Mutating a minibinder against a Chitinophaga DUF3592 protein

The target is a DUF3592 domain-containing protein from Chitinophaga.

Target sequence: MNNQTANILHRINRSLPYLFFGALICMGIGYWIMQYRLKQHYVLTVGTVLEYNINSRGPGGTVKYAYKVKGKLYYSSNPYPEIHRSGKDSIVGKQFPVAYDTADVDNSRILITTKRFKEFSIPFPDSLLWIEDYETDW

Starting binder: SHHHIHNAPLRMLYEGIEALKETLEAILKYVQKEIKKYEKKIAELKKKGKSEKDKKKLKEDQEILKQLRKLAARLAALIAITEFLMEEIEAMA

A model of the two together, with the target as the first chain:
């Protein structure tokens, strides 16, 4: 009885780190699947940049934006290390394409830089060439 | 869901890690309760235990307490890791 209890606890102690990091790996795979699905199955709409929050640690910032799908308003954010902070006032209030997953409308990506349009295999619009002045190699 | 994280993949990660943290905290609370229980049992055996059966039981309960204390320390460390990860995800959001 007590030998069984000690053996069970020993097995739990040995297994715990593997179970914990295994769970983190599964969550990471889920993150990657969401990103992959969006790139493979999306619909475009128009989004408006609400904020560009400069990163306190690292390059660029985070873009916060709004978009509509079937009359309903959605809000999201995307990290943009490749938009130099000097571009903040130039992008806020402006409209850009937003790709969203029809199966999960909260899963979306605003397309601002040449890098992001390329990731979606969408030709970069001539009207947005001014973005290149703020785009870095990040 | 955590409404301050609007990026859907990051929100999914945050909520999953938060659930993991809450699960580990519940387990730690139970383990700490068991630690107190075995500390009490061991103290009583040290006062009374003179037979070979009592000495064997003392040794067995001491091993269980050792494993429980190890488990509590590991749970605490993993909870700290979840707190760090949640802070890092919030900083990216």
């Amino acid at each position: 009885m007590n030998n069984q209890t000690a053996n069970i606890l020993h097995r739990i102690n040995r297994s715990l780190p593997y179970l914990f990091f295994g769970a983190l790996i599964c969550m990471g795979i889920g993150y990657w699947i969401m990103q992959y699905r969006l790139k493979q199955h999306y619909v475009l709409t128009v989004g408006t940049v609400l904020e560009y929050n400069i990163n306190s640690r690292g390059p660029g910032g985070t873009v916060k934006y709004a978009y509509k799908v079937k009359g309903k308003l959605y809000y999201s954010s995307n990290p943009y290390p490749e938009i130099h902070r000097s571009g903040k006032d130039s992008i806020v209030g402006k409209q850009f394409p937003v790709a969203y997953d029809t199966a999960d409308v909260d899963n979306s990506r605003i397309l601002i830089t040449t890098k992001r349009f390329k990731e979606f295999s969408i030709p970069f619009p001539d009207s947005l060439l001014w973005i290149e002045d703020y785009e870095t190699d990040w | 869901s955590h409404h301050h994280i609007h990026n859907a993949p990051l929100r999914m990660l945050y909520e999953g890690i938060e659930a993991l943290k809450e699960t580990l905290e519940a387990i730690l609370k139970y383990v700490q309760k068991e630690i107190k229980k075995y500390e009490k049992k061991i103290a009583e055996l040290k006062k009374k235990g003179k037979s070979e059966k009592d000495k064997k039981k003392l040794k067995e309960d001491q091993e269980i307490l050792k494993q429980l204390r190890k488990l509590a320390a590991r749970l605490a460390a993993l909870i700290a890791i979840t707190e760090f990860l949640m802070e890092e995800i919030e900083a990216m959001a």

Nothing here was measured: all structures and binding effects are computational predictions.

The first step mutates the binder's leucine 20 to tryptophan, isoleucine 64 to aspartate and threonine 82 to aspartate, and the predicted effect on affinity is severely detrimental. Originally, Leu20 lies against target Phe20 and Met27, Ile64 against target Asn2, Thr5 and Ala6, and Thr82 against target Phe20. The variant cannot be placed reliably on the target. Crowding or burying a charge beside target Phe20 could be responsible, but no mutation is isolated. The starting binder remains the reference, the design each step builds on and is compared with.

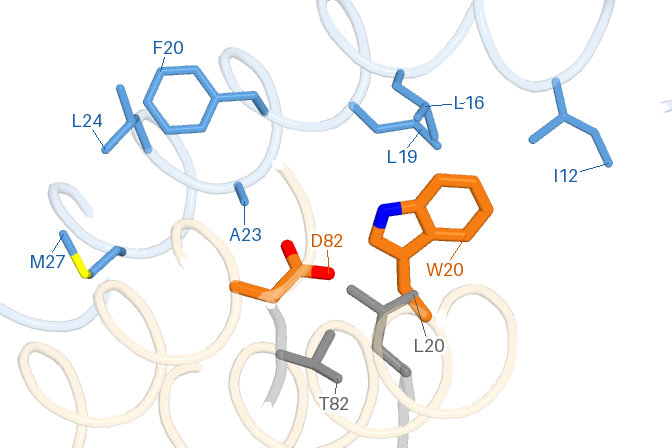
Leucine 20 to tryptophan and threonine 82 to aspartate near target Leu16, Phe20 and Met27, with old side chains gray, new ones orange and target residues blue. Dashes in these pictures mark polar contacts in a single prediction; a bond that most other predictions lack is treated as absent in the text.

With proline 9 changed to tyrosine, modelled binding appears diminished. Pro9, early in the first helix, touches target Tyr31 and Met34, while tyrosine keeps only Tyr31. Binder Met12 and Leu13 also lose target Tyr31, and binder Leu20 loses target Met27, suggesting that the bulky ring unseats this helix.

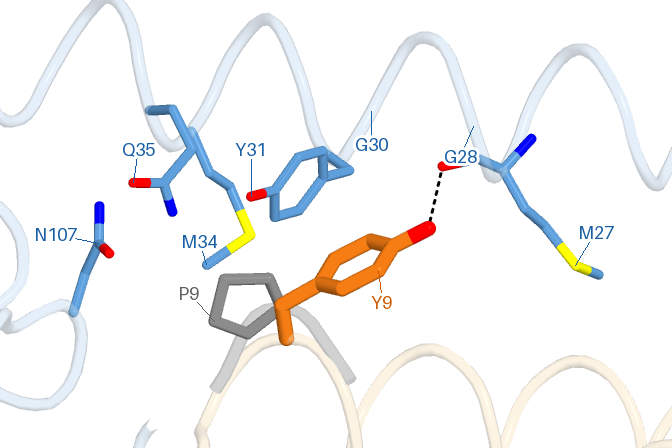
Proline 9 to tyrosine beside target Tyr31, Met34 and Gln35.

If you mutate arginine 11 to isoleucine, glutamine 67 to phenylalanine and glutamate 88 to leucine, predicted binding goes down sharply. In the reference, Arg11 and Glu88 form salt bridges with target Asp106 and Arg57 respectively, and Gln67 hydrogen-bonds to target Asn13. The variant has no dependable binding mode. Nonpolar side chains cannot make those bonds, a plausible cause, though which loss matters most is unknown.

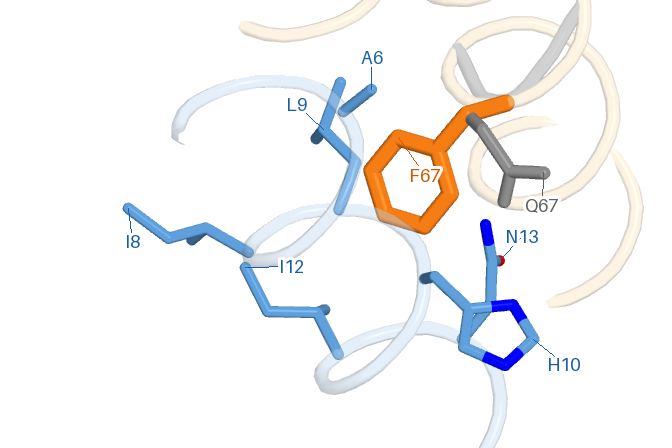
Glutamine 67 to phenylalanine, overlaid on the earlier design's pose, near target Leu9, His10 and Asn13.

Carrying methionine 12 to phenylalanine, the binder is predicted to bind better than the reference. This first-helix position keeps target Gly30 and Met34 and trades target Tyr31 for Met27. Glycine leaves a shallow hollow on a helix, and a flat hydrophobic ring probably fits well there between the two methionines. This variant becomes the reference.

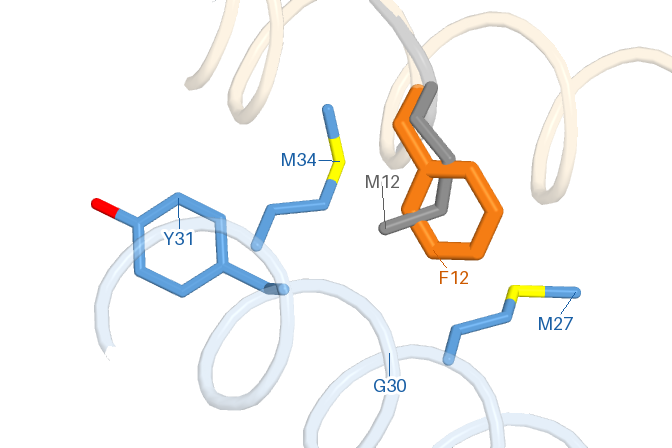
Methionine 12 to phenylalanine among target Met27, Gly30, Tyr31 and Met34.

Isoleucine 64 to threonine, in the second helix, yields a binder computed to be about equivalent to the reference. Ile64 covers target Asn2, Thr5 and Ala6, whereas threonine keeps Thr5 and hydrogen-bonds to target Asn3. Binder Glu60 also reaches that asparagine, but binder Asp61 loses its hydrogen bond to target Asn2. Gains and losses seem to cancel, and the mutation is not kept.

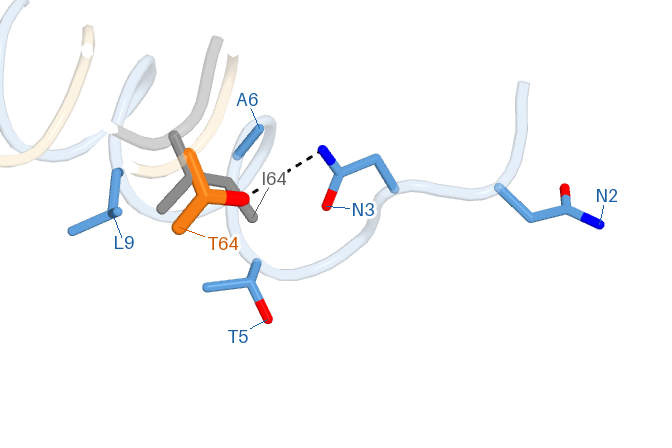
Isoleucine 64 to threonine near target Asn2, Asn3, Thr5 and Ala6.

The bottom line on glutamate 63 to tryptophan is essentially unaffected binding in the prediction. Glu63 only grazes target Ala6. The larger ring rests against it, but binder Gln67 loses target His10, which may offset the gain. The reference stands.

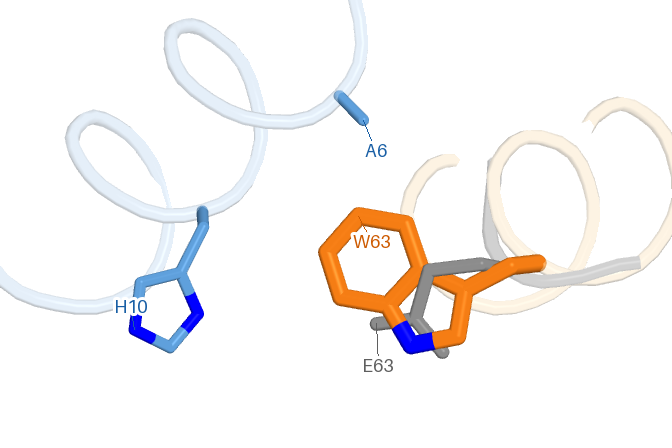
Glutamate 63 to tryptophan beside target Ala6 and His10.

The next step combines threonine 23 to isoleucine, glutamine 67 to glutamate and leucine 78 to tyrosine, and the expected effect on affinity is beneficial. Position 23 has no lasting target contact in either form. Glu67 preserves glutamine's contacts with target Leu9 and His10 and its hydrogen bonds to target Asn13. Tyr78 keeps target Leu16 and Phe20 and extends to Pro17 and Phe21. Meanwhile binder Glu60 and Glu63 gain hydrogen bonds to target Asn3, as binder Asp61 and Ile64 leave target Asn2. Wider coverage of the hydrophobic patch by a ring is an attractive explanation, but the credit belongs to the set. All three mutations join Phe12 in the new reference.

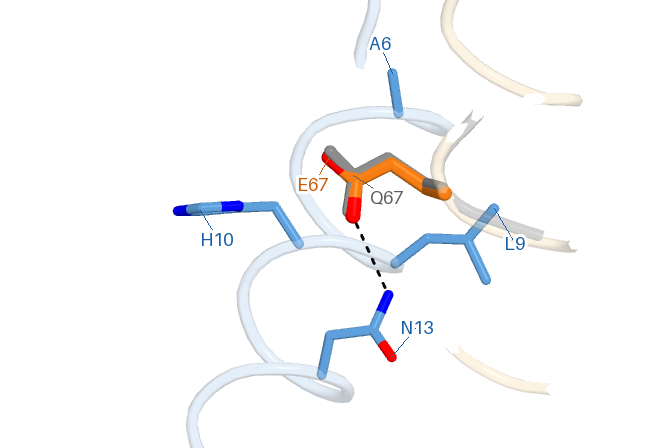
Glutamine 67 to glutamate near target Leu9, His10 and Asn13.

In the presence of isoleucine 17 to threonine, glutamate 60 to aspartate and tyrosine 78 to phenylalanine, predicted binding appears unaffected. Position 17 stays marginal, Asp60 still holds target Asn3, and Phe78 covers the same patch as tyrosine, so the hydroxyl looks dispensable. Binder Leu20 loses target Met27 without evident cost. None of these is carried forward.

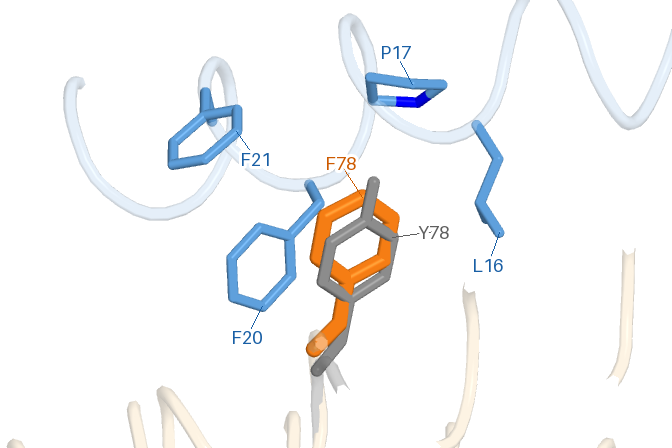
Tyrosine 78 to phenylalanine against target Leu16, Pro17, Phe20 and Phe21.

If you change phenylalanine 12 to histidine, computed binding goes down. Histidine retains target Met34 but loses Met27 and Gly30. Nearby, binder His6 loses target Tyr75, binder Ala8 loses target Asn107, and the salt bridge from binder Arg11 to target Asp106 breaks. A ring alone is apparently insufficient, and histidine is probably too small and polar for this spot. Phe12 stays.

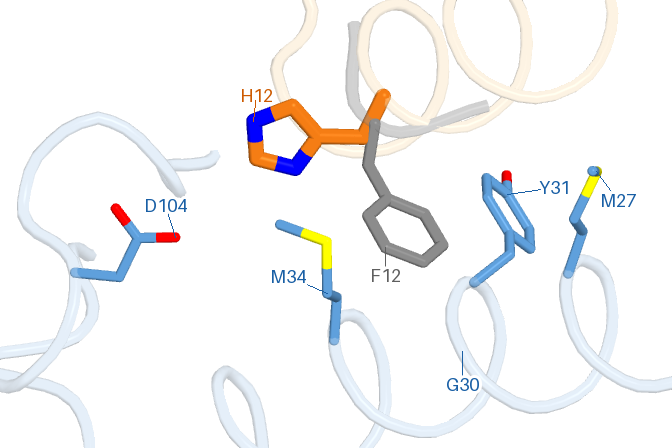
Phenylalanine 12 to histidine near target Met27, Gly30 and Met34.

Carrying only glutamate 60 to aspartate, the binder is expected to bind like the reference, which is retained. Both residues touch target Asn3 and make a backbone hydrogen bond with it, an arrangement that seems indifferent to the shorter side chain.

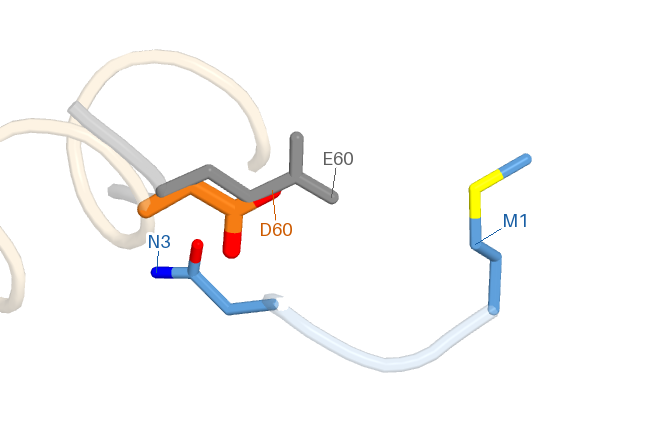
Glutamate 60 to aspartate beside target Met1 and Asn3.

Arginine 74 to asparagine yields a binder with about the same predicted affinity. Arg74 reaches from the second helix to hydrogen-bond with the backbone of target Asn13, while the shorter asparagine merely brushes target Asn13 and Leu16. That bond apparently contributes little, perhaps because water can replace it. The reference keeps arginine.

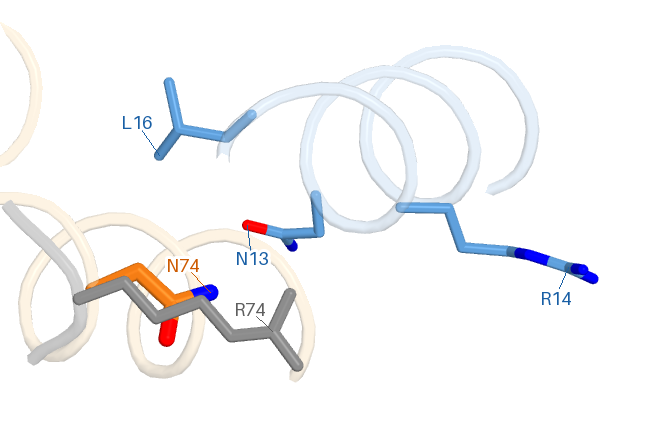
Arginine 74 to asparagine near target Asn13, Arg14 and Leu16.

The bottom line on isoleucine 64 to threonine, now in the updated reference, is no real change in modelled binding. Isoleucine sits against target Thr5 and Ala6, whereas threonine only skims those and target Leu9. No hydrogen bond compensates this time, so close packing here seems to matter little. Ile64 remains.

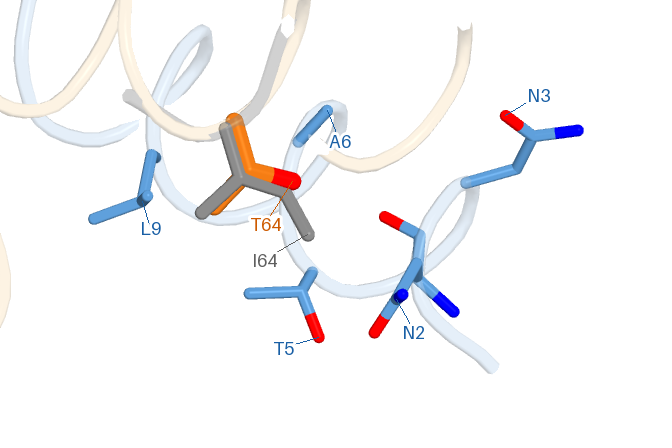
Isoleucine 64 to threonine facing target Thr5, Ala6 and Leu9.

For the step combining glutamate 60 to aspartate, isoleucine 64 to threonine and tyrosine 78 to phenylalanine, no appreciable effect on affinity is expected. Asp60 and Phe78 reproduce the old contacts, and Thr64 exchanges target Thr5 and Ala6 for a hydrogen bond to target Asn3. The mutations are tolerated together but not adopted.

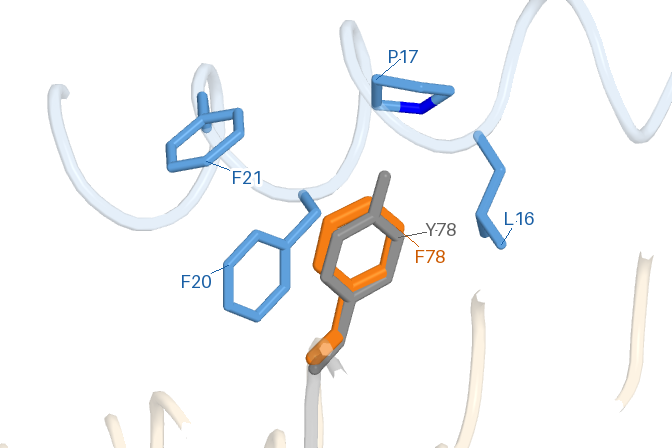
Tyrosine 78 to phenylalanine beside target Leu16, Pro17, Phe20 and Phe21.

With proline 9 to lysine, arginine 74 to tyrosine and methionine 92 to asparagine, computed binding appears unaffected. Lys9 keeps proline's contacts with target Tyr31, Met34 and Gln35 and adds a hydrogen bond to target Asn107. Its flexible chain may fit where tyrosine's ring does not. Tyr74 replaces arginine's hydrogen bond with packing against target Asn13 and Leu16, and position 92 still hardly reaches target Thr62. Possibly offsetting the gains, binder Leu10 loses target Tyr31, binder Leu71 stops packing against target Asn13, and binder Glu88 loses its salt bridge to target Arg57. The reference is unchanged.

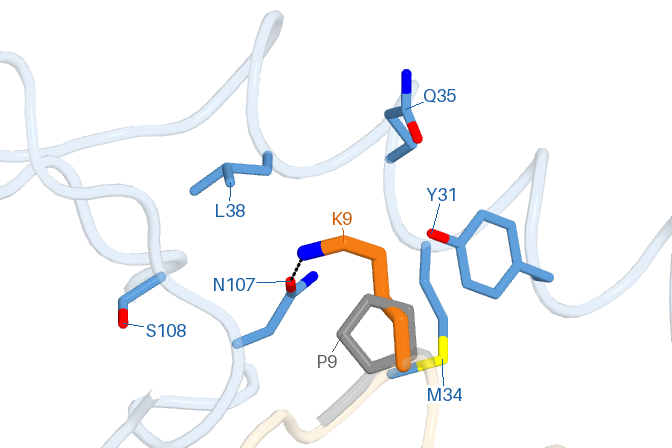
Proline 9 to lysine among target Tyr31, Met34, Gln35 and Asn107.

If you mutate glycine 16 to asparagine, isoleucine 17 to threonine and glutamate 60 to aspartate, predicted binding stays put. Asn16 makes fuller contact with target Met27 than glycine does, Thr17 gives up a faint contact with target Leu24, and Asp60 keeps target Asn3. These small adjustments are not retained.

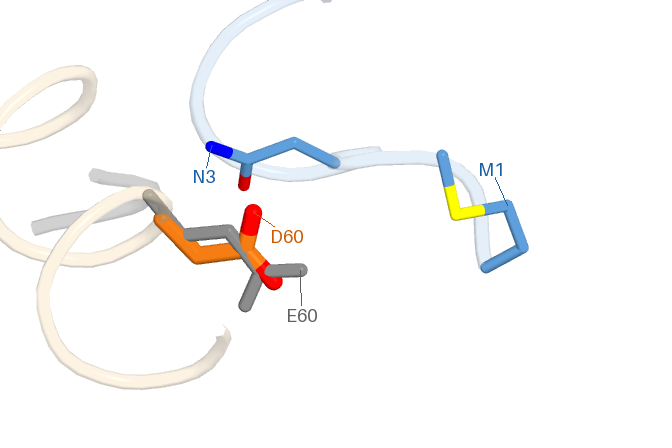
Glutamate 60 to aspartate near target Met1 and Asn3.

Carrying alanine 91 to asparagine, the binder is modelled to bind like the reference. Both side chains sit near the binder's C-terminus and scarcely meet target Arg57, so the added amide seems to find no useful partner. Ala91 stays.

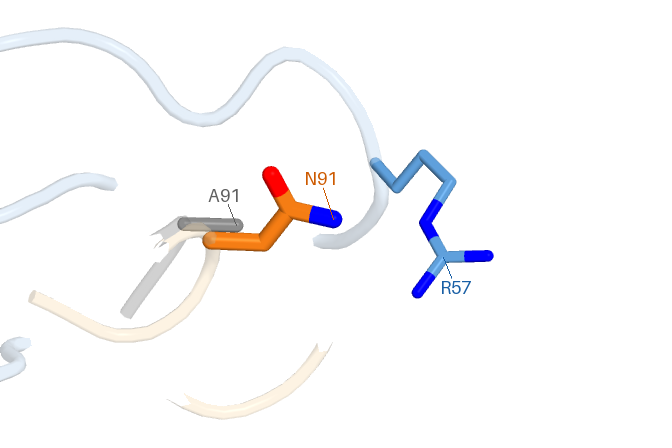
Alanine 91 to asparagine beside target Arg57.

Histidine 6 to leucine, alanine 8 to threonine and glycine 16 to glutamine together yield a looser binder in the prediction. Leu6, in the binder's opening loop, keeps the backbone hydrogen bond to target Ser76 but trades target Tyr75 for Lys64. Thr8 keeps target Asn107, adds Met34, and hydrogen-bonds to the backbone of target Asp106, a residue alanine simply rests against. Gln16 settles onto target Met27. However, binder Phe12 loses that methionine, and binder Arg11 loses its salt bridge to target Asp106. The new contacts may displace more useful ones, though no single mutation can be blamed. The set is dropped.

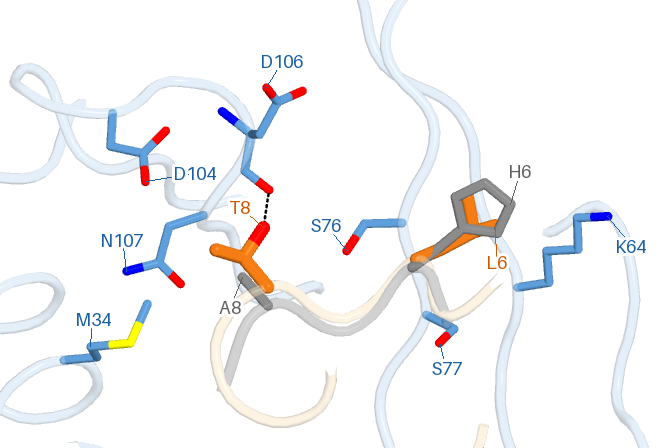
Alanine 8 to threonine and histidine 6 to leucine near target Met34, Lys64, Ser76, Asp106 and Asn107.

The bottom line on glycine 16 to asparagine alone is that predicted binding is unaffected. Asparagine again firms up glycine's slight contact with target Met27, with nothing lost elsewhere. There seems to be room for this side chain but little reward, and the reference stands.

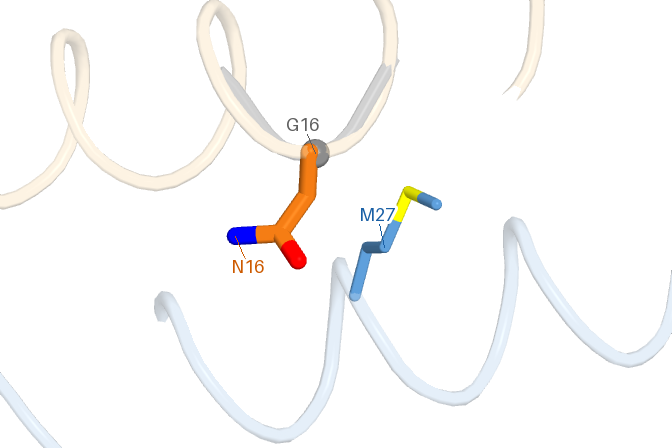
Glycine 16 to asparagine beside target Met27.

The best design overall carries methionine 12 to phenylalanine, threonine 23 to isoleucine, glutamine 67 to glutamate and leucine 78 to tyrosine. It is predicted to bind better than the starting binder, with a confidently modelled interface.

Final binder: SHHHIHNAPLRFLYEGIEALKEILEAILKYVQKEIKKYEKKIAELKKKGKSEKDKKKLKEDQEILKELRKLAARLAAYIAITEFLMEEIEAMA

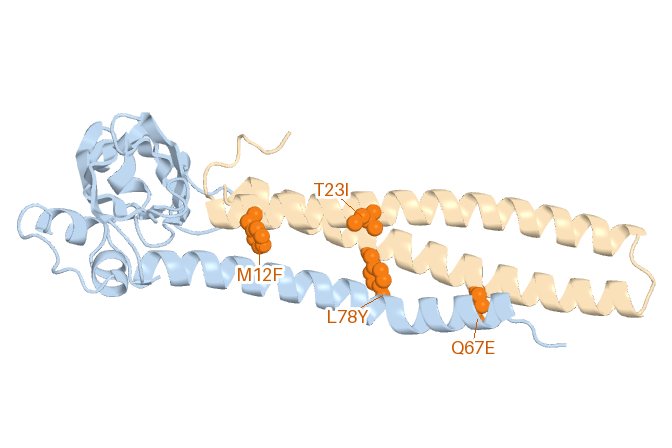
The final complex, with the target pale blue, the binder pale orange and side chains that differ from the start as orange spheres.

For this target, the predictions favor hydrophobic coverage of two helical patches. At binder position 12, phenylalanine suits target Met27, Gly30 and Met34 better than methionine or histidine, the clearest single lesson. At binder position 78, either tyrosine or phenylalanine spans target Leu16, Pro17, Phe20 and Phe21, although the ring's benefit is never isolated. Binder Leu20, Leu24, Ile81 and Thr82 complete an uncharged surface around target Phe20.

Around those patches, the favored designs keep polar anchors: the opening loop hydrogen-bonded to target Ser76 and Ser77, binder Arg11 paired with target Asp106, and glutamate or glutamine at binder position 67 bonded to target Asn13. Binder positions 60, 63, 74 and 91 tolerate the substitutions tried without predicted gain, as do 64 with threonine and 16 with asparagine. The predictions argue against tyrosine at 9 and histidine at 12. On the weaker evidence of combined mutations, they also discourage tryptophan at 20 with aspartates at 64 and 82, replacing the polar side chains at 11, 67 and 88 with hydrophobic ones, and adding contacts at the expense of binder Arg11 and Phe12.